Mutations in a nanobody designed against a G domain-containing protein from Chloroflexota

Target sequence: MTVGVVGPCGAGKSTLVAGLKKHGIQGKHIAQEHSYVPYMWKRITNPDVLVYLAVSYPVSRIRRTLNWNENEYEEQLRRLEHAREHADLVLDTNPLNEQEVLDKVLEYLSANINPEKVK

Starting nanobody, numbered sequentially along the chain: QVQLVESGGGLVQAGGSLRLSCAVSGRTRRIFDMGWFRQAPGKEREFVATIMLLYDKTLYADSVKGRFTISRDTAKNMVFLQMNSLKIEDTALYYCAVSLVLYADPGVGPEQYDYWGQGTQVTVSS

This is the structural model for those sequences.
Amino acid sequence: MTVGVVGPCGAGKSTLVAGLKKHGIQGKHIAQEHSYVPYMWKRITNPDVLVYLAVSYPVSRIRRTLNWNENEYEEQLRRLEHAREHADLVLDTNPLNEQEVLDKVLEYLSANINPEKVK
Amino acid sequence: QVQLVESGGGLVQAGGSLRLSCAVSGRTRRIFDMGWFRQAPGKEREFVATIMLLYDKTLYADSVKGRFTISRDTAKNMVFLQMNSLKIEDTALYYCAVSLVLYADPGVGPEQYDYWGQGTQVTVSS
């Protein structure tokens, strides 16, 4: 099982992937927010589970100390639109630390809440 | 995409009970939260109750705690609000809402909800 991770800069994608690896889960950081091809995540990686990590513009600036404006953030959201629509999980990370994000994703992966979801 | 239809409102005497229902239809991604809000004439929309479906975790506004119970029927794609010991101040238009985003805590803000129903009127008389 491969878990693809997408989201705008500052969402915590690399940290989540590292945490998944420590739990024996193959995770892939997909740089969809930098791609002009809306469906790159599917064509290049085609993960079994797609996780979208959501973060607001103000929080993204704080986490990464990013020197970027809101237009740049909104452009990343446009590039991510296809992935967000097809994500199995969209997680709001704004109030969560890195461990809490991992815990929520692991809990989702272990739960059989919607057996009608087909990969 | 998702359509929400509330029912079960009506006129009831103080101390009485009503059960509101919300039918959820349409094809969509997974729903993570289901909630009830209300709006009385001249007031802002306020939180009543929510259930986080992944955790089966509920939260209630202080004004309704102990009197109202939120529940769901997974097989029927329905959510309910059992309202007991109704008071005149419970008079309002009651809305059902759902969220497609997983939040850390139960959704008490209306901005956290993606789809809303039309509302069902509850009127409590003395």
């Amino acid at each position: 099982m491969t878990v693809g991770v997408v989201g705008p800069c500052g969402a915590g994608k690399s940290t989540l992937v590292a945490g998944l690896k420590k739990h024996g889960i193959q995770g892939k950081h997909i740089a969809q927010e930098h791609s002009y091809v809306p469906y790159m995540w599917k064509r290049i990686t085609n993960p079994d589970v797609l996780v979208y990590l959501a973060v607001s513009y103000p929080v993204s600036r704080i986490r990464r100390t990013l020197n970027w404006n809101e237009n740049e953030y909104e452009e990343q959201l446009r590039r991510l639109e296809h992935a967000r629509e097809h994500a199995d999980l969209v997680l709001d990370t704004n109030p969560l630390n890195e461990q809490e994000v991992l815990d929520k994703v692991l809990e989702y992966l272990s739960a059989n809440i919607n057996p009608e979801k087909v990969k | 995409q998702v359509q929400l239809v509330e029912s079960g409102g009506g006129l009831v005497q103080a101390g009485g009970s009503l059960r509101l229902s919300c039918a959820v239809s349409g094809r969509t991604r997974r729903i993570f939260d289901m909630g009830w809000f209300r709006q009385a004439p001249g007031k802002e929309r306020e939180f009543v109750a929510t259930i986080m479906l992944l955790y089966d975790k509920t939260l209630y506004a202080d004004s309704v705690k102990g009197r109202f119970t939120i529940s769901r029927d997974t097989a029927k794609n329905m959510v309910f609000l059992q309202m007991n010991s109704l008071k005149i101040e419970d008079t309002a238009l009651y809305y059902c809402a759902v969220s497609l985003v997983l939040y850390a805590d139960p959704g008490v803000g209306p901005e956290q909800y993606d789809y809303w129903g039309q509302g069902t009127q509850v009127t409590v008389s003395s």

All structures and effects described here are predictions from a model, and binding has not been measured.

Trial 1. Arg29 to Gln, in CDR1, gives a predicted gain. Arg29 hydrogen-bonds to the backbone of target Arg84 but brings like charges together. Gln29 makes no lasting contact, while binder Arg30 gains a hydrogen bond to the target's Glu85 backbone and rests against His86. Relief of repulsion may contribute. The mutant becomes the running best.

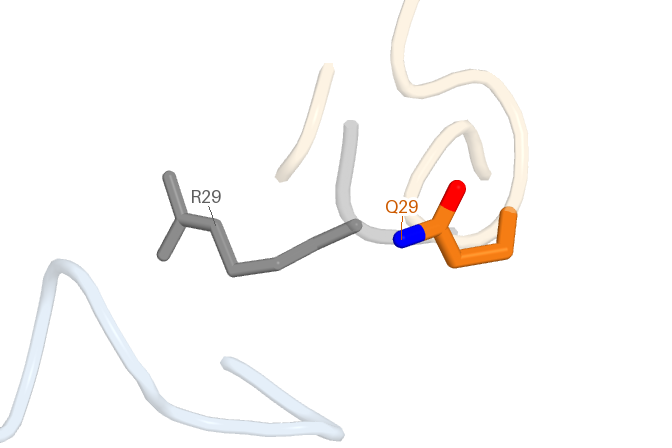
Arg29 to Gln, with the old binder overlaid on the new pose and no target residue near enough to draw; close-ups show old side chains in gray, new ones in orange and target residues in blue. Throughout, dashed lines are the polar contacts of just the one model drawn; a bond that most other predictions lack is treated as absent in the text.

Trial 2. Leu102 to Trp, in CDR3, decreases predicted affinity. Leu102 lies against Leu89 and Leu91 of a target strand and forms backbone hydrogen bonds with Val90 and Asp92. Trp keeps these and reaches target Lys104, but binder Tyr55 loses its hydrogen bond to that lysine, and binder Ala104 leaves target Leu96. The bulky ring may displace neighbouring contacts, and Leu stays.

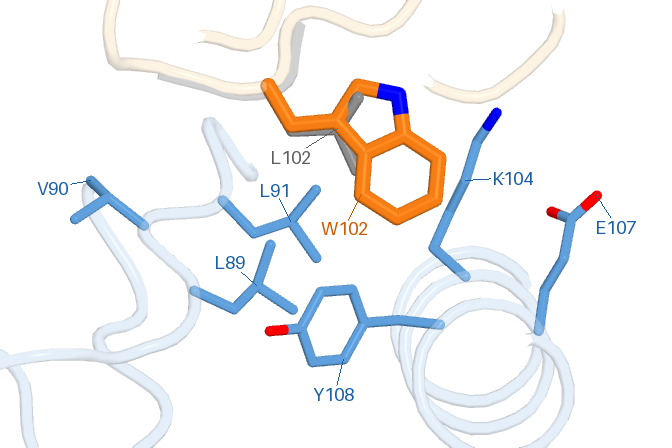
Leu102 to Trp, with target Leu89, Val90, Leu91 and Lys104.

Trial 3. Phe32 to Tyr, in CDR1, causes a large predicted loss. Phe32 sits against target Leu89 and Tyr108, whereas the mutant cannot be placed reliably on the target. There may be no room for the added hydroxyl. The running best is unchanged.

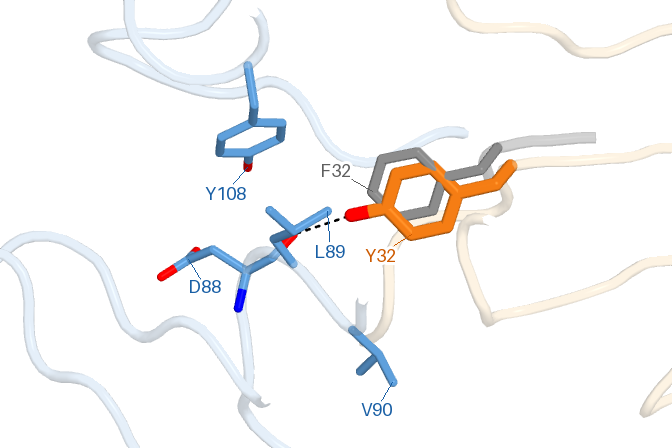
Phe32 to Tyr, with target Asp88, Leu89, Val90 and Tyr108.

Trial 4. With Val101 to Leu, in CDR3, the nanobody is far less likely to bind, by the model. Val101 rests against target Val90 and Asp92, and the Leu variant has no dependable pose. Valine is compact and favors extended backbone, which may suit pairing with the target strand. It is retained.

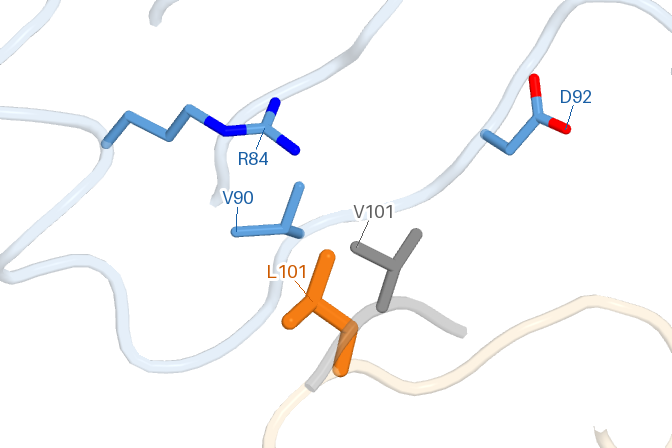
Val101 to Leu, with target Arg84, Val90 and Asp92.

Trial 5. Gly107 to Ala and Gly109 to Arg, made together in CDR3, strengthen the modelled interaction. Neither position has a persistent target contact before or after, and binder Arg30 loses its packing against target His86, so contacts do not explain the gain. Replacing glycines may stiffen the loop. Both mutations enter the running best, their separate effects unknown.

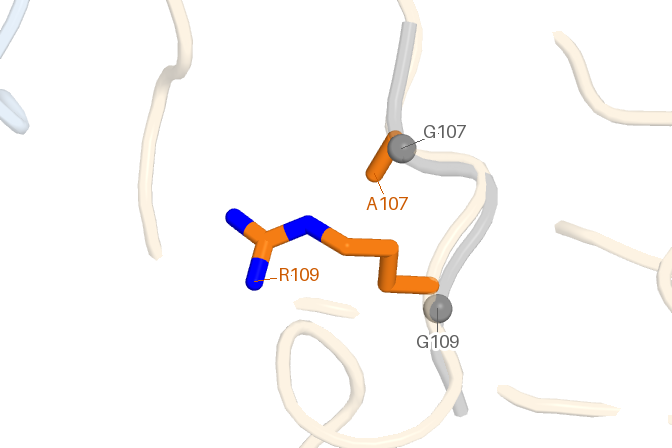
Gly107 to Ala and Gly109 to Arg, with no target residue near enough to draw.

Trial 6. Leu102 to Tyr sharply decreases predicted affinity. Tyr preserves leucine's strand contacts, reaches target Lys104 and hydrogen-bonds to Glu107. Binder Tyr55 now leans on Glu107 but loses its hydrogen bond to Lys104, as it does with Trp102. An aromatic ring here may disturb Tyr55, although the size of the loss is unexplained. Leu is kept.

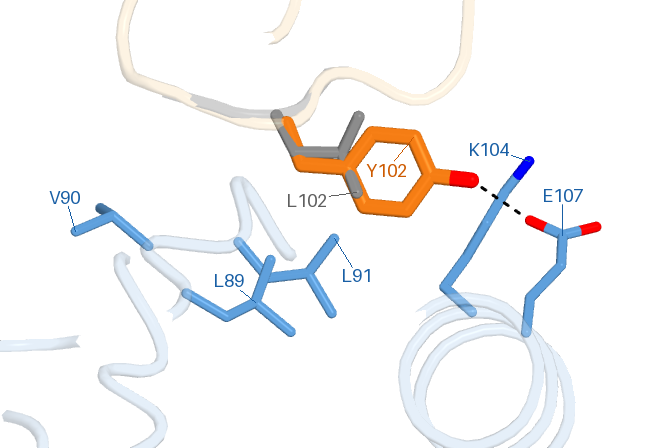
Leu102 to Tyr, with target Leu89, Leu91, Lys104 and Glu107.

Trial 7. Leu100 to Asp, in CDR3, produces a predicted loss. Both residues only graze target Val90, so the contacts offer no explanation. A negative charge may be poorly accommodated beside the largely nonpolar strand contact. The mutation is dropped.

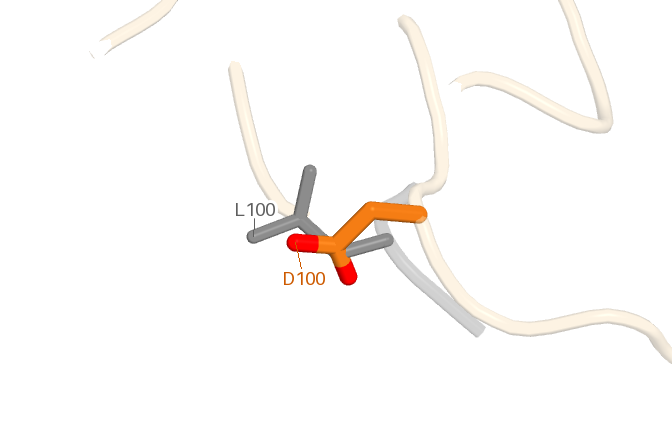
Leu100 to Asp, with no target residue near enough to draw.

Trial 8. Leu102 to Ile makes the modelled interaction much weaker. Leucine's fit against target Leu89 and Leu91 gives way to an uncertain pose. Ile is just as large and similarly hydrophobic but branches closer to the backbone. Together with the Trp and Tyr results, this suggests that the site selects for shape. Leu102 remains.

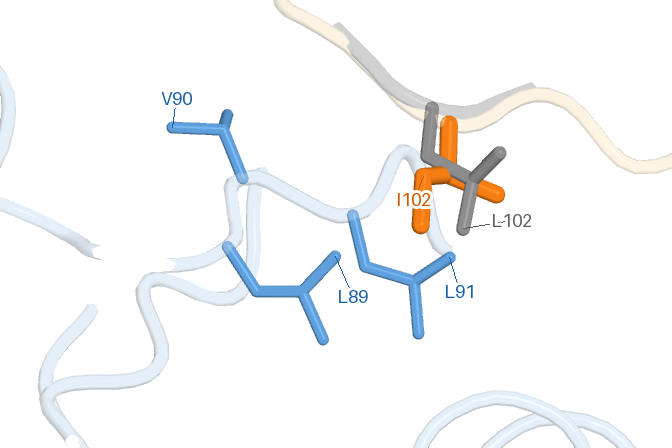
Leu102 to Ile, with target Leu89, Val90 and Leu91.

Trial 9. Arg30 to Met, in CDR1, lowers predicted affinity. In the running best, Arg30 hydrogen-bonds to target Asn112, while Met only brushes Glu85 and Ala87. Met is long and flexible but has no side-chain hydrogen-bond donor, a likely reason for the loss. Arg is retained.

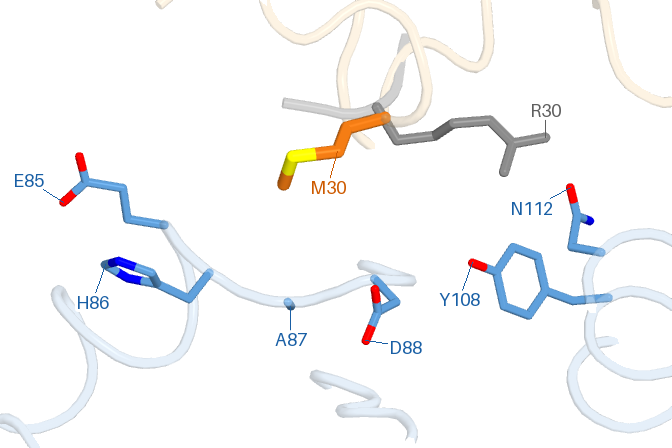
Arg30 to Met, with target Glu85, Ala87 and Asn112.

Trial 10. Phe32 to Leu, combined with Tyr103 to Phe in CDR3, leaves the nanobody less likely to bind, by the model. Where Phe32 meets target Leu89 and Tyr108, Leu makes only light contact with Leu89. Position 103 lies against target Asp92 with or without its hydroxyl. The loss cannot be assigned to either mutation, and neither is kept.

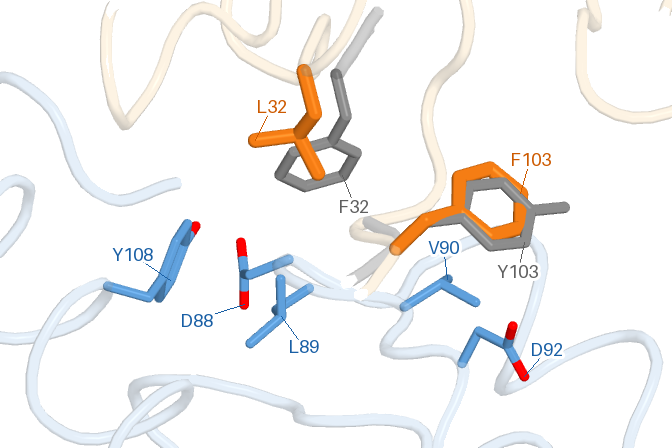
Phe32 to Leu and Tyr103 to Phe, with target Leu89, Asp92 and Tyr108.

Trial 11. Phe32 to Gln increases predicted affinity. The ring's packing against target Leu89 and Tyr108 is replaced by glancing contacts with these residues and Asp88, and binder Tyr55 settles against target Glu107. Close packing at position 32 thus appears dispensable. A flexible polar side chain may suit this spot near Asp88 better than Phe, Tyr or Leu. This design becomes the running best.

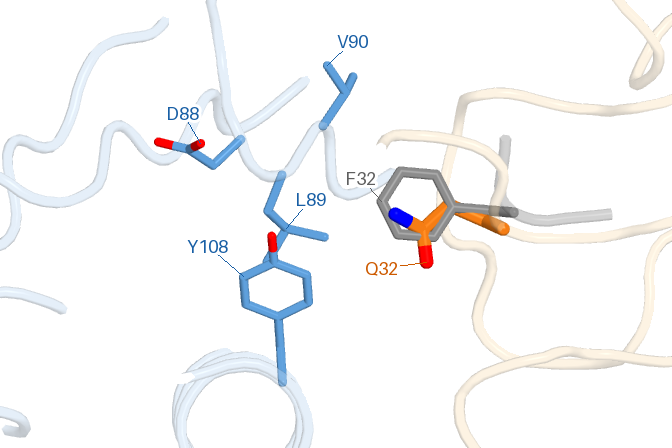
Phe32 to Gln, with target Asp88, Leu89 and Tyr108.

Trial 12. Leu100 to Val leaves predicted affinity essentially unchanged. Val, like Leu, makes marginal contact with target Val90. Given the loss with Asp, nonpolar character may matter more here than exact size. The running best keeps Leu.

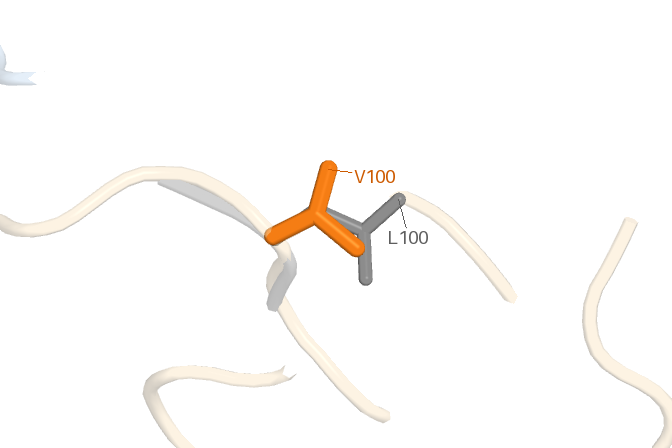
Leu100 to Val, with no target residue near enough to draw.

Trial 13. Arg30 to Lys, together with Leu54 to Phe in CDR2, weakens the modelled interaction. Arg30 by now hydrogen-bonds to the target backbone at Glu85 and Ala87; Lys does likewise and adds His86. Phe54 extends leucine's contact with target Tyr108 to Glu107, while binder Tyr55 gives up its hydrogen bond and packing with Glu107 and rests against Lys104. Either mutation could be responsible, and both are discarded.

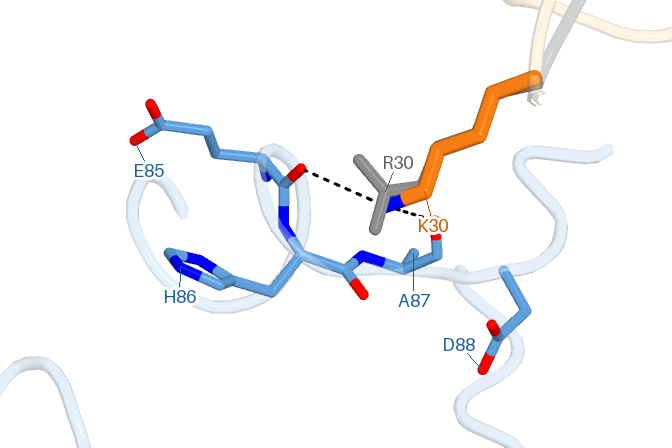
Arg30 to Lys, with target Glu85, His86, Ala87 and Asp88.

Trial 14. Pro110 to Leu, in CDR3, brings a predicted gain. Neither residue holds a contact with the target, but binder Ala104 now lies against target Leu96. Freeing the backbone from proline's ring may let the loop sit more favorably. The mutation joins the running best.

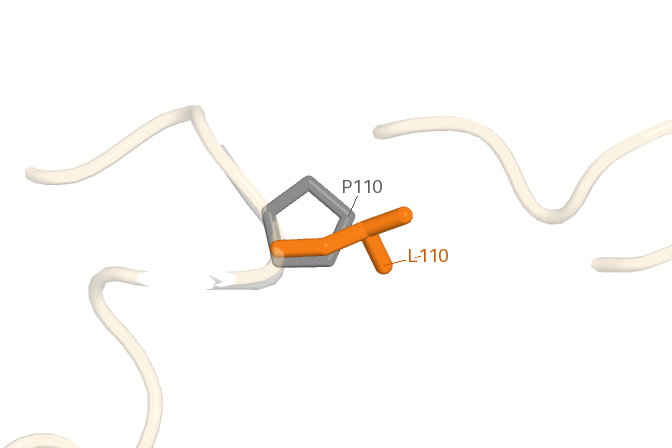
Pro110 to Leu, with no target residue near enough to draw.

Trial 15. Leu54 to Phe, this time alone, decreases predicted affinity. Leu54 skims the target helix between Lys104 and Asn112, whereas Phe presses against Glu107 and Tyr108. Binder Tyr55 gains packing with target Lys104, but binder Ala104 loses both its contact with Leu96 and its backbone hydrogen bond to Lys104. As in trial 13, the larger ring may unsettle other contacts. Leu stays.

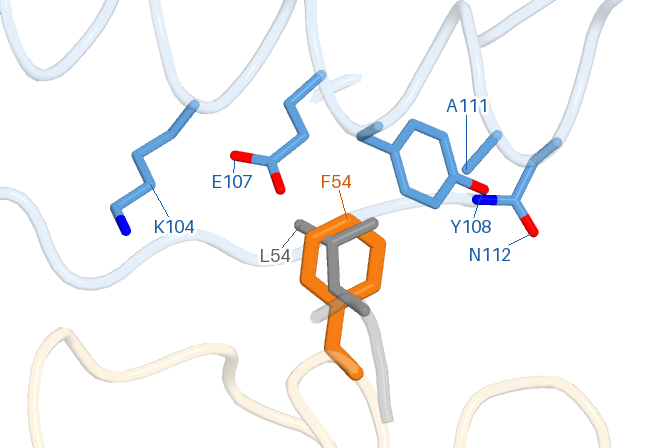
Leu54 to Phe, with target Lys104, Glu107, Tyr108, Ala111 and Asn112.

Trial 16. Arg30 to Ser results in a predicted loss. Arg30 now hydrogen-bonds to the target backbone at Arg84, Glu85 and Ala87, while the short Ser makes only faint contact with Ala87 and Asp88. Binder Arg27 moves in to engage target His86 and Ala87, but binder Ala104 loses its hold on Leu96 and Lys104. With the Met result, this suggests a need for both reach and hydrogen-bond donors. Arg is kept.

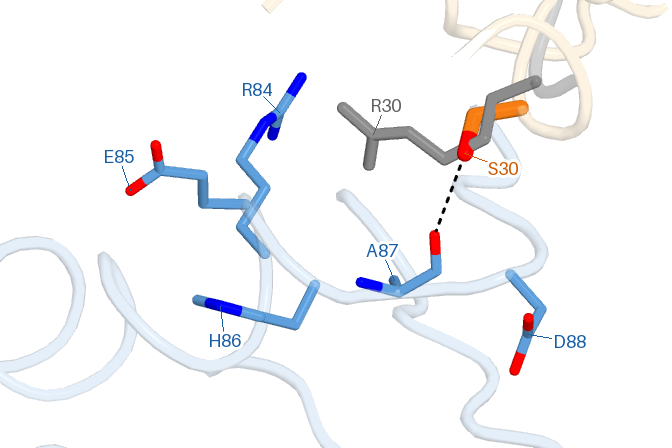
Arg30 to Ser, with target Arg84, Glu85, His86, Ala87 and Asp88.

The best design overall is that of trial 14, which carries Arg29 to Gln, Phe32 to Gln, Gly107 to Ala, Gly109 to Arg and Pro110 to Leu. Its interface is confidently modelled, and it shows a large predicted gain over the start.

Final sequence: QVQLVESGGGLVQAGGSLRLSCAVSGRTQRIQDMGWFRQAPGKEREFVATIMLLYDKTLYADSVKGRFTISRDTAKNMVFLQMNSLKIEDTALYYCAVSLVLYADPAVRLEQYDYWGQGTQVTVSS

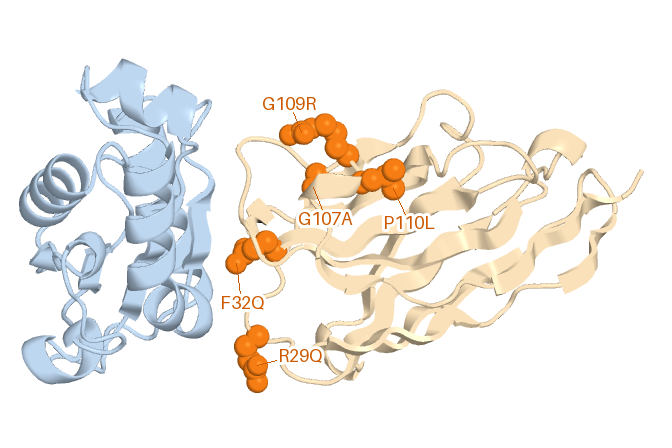
The final complex, with the target in pale blue, the binder in pale orange and side chains that differ from the start as orange spheres.

The predictions favor a binder whose CDR3 runs along the target strand from Leu89 to Asp92. Compact Val101 lies against Val90 and Asp92, Leu102 pairs with their backbone and fits against Leu89 and Leu91, and Tyr103 covers Asp92. Small Ala104 meets target Leu96 and hydrogen-bonds to Lys104 through its backbone. On the flanks, the model favors a long hydrogen-bond donor, Arg30, for the target backbone from Arg84 to Ala87, and Tyr55 for hydrogen bonds to the helical Lys104 and Glu107.

At the margins, the predictions favor Gln at binder positions 29 and 32, a nonpolar residue at 100, and Ala107, Arg109 and Leu110 in place of the original glycines and proline. They argue against positive charge near target Arg84, Tyr at binder position 32, Asp at 100, Leu at 101, Ile at 102, and aromatic rings at 54 or 102, where added contacts come at the expense of existing ones.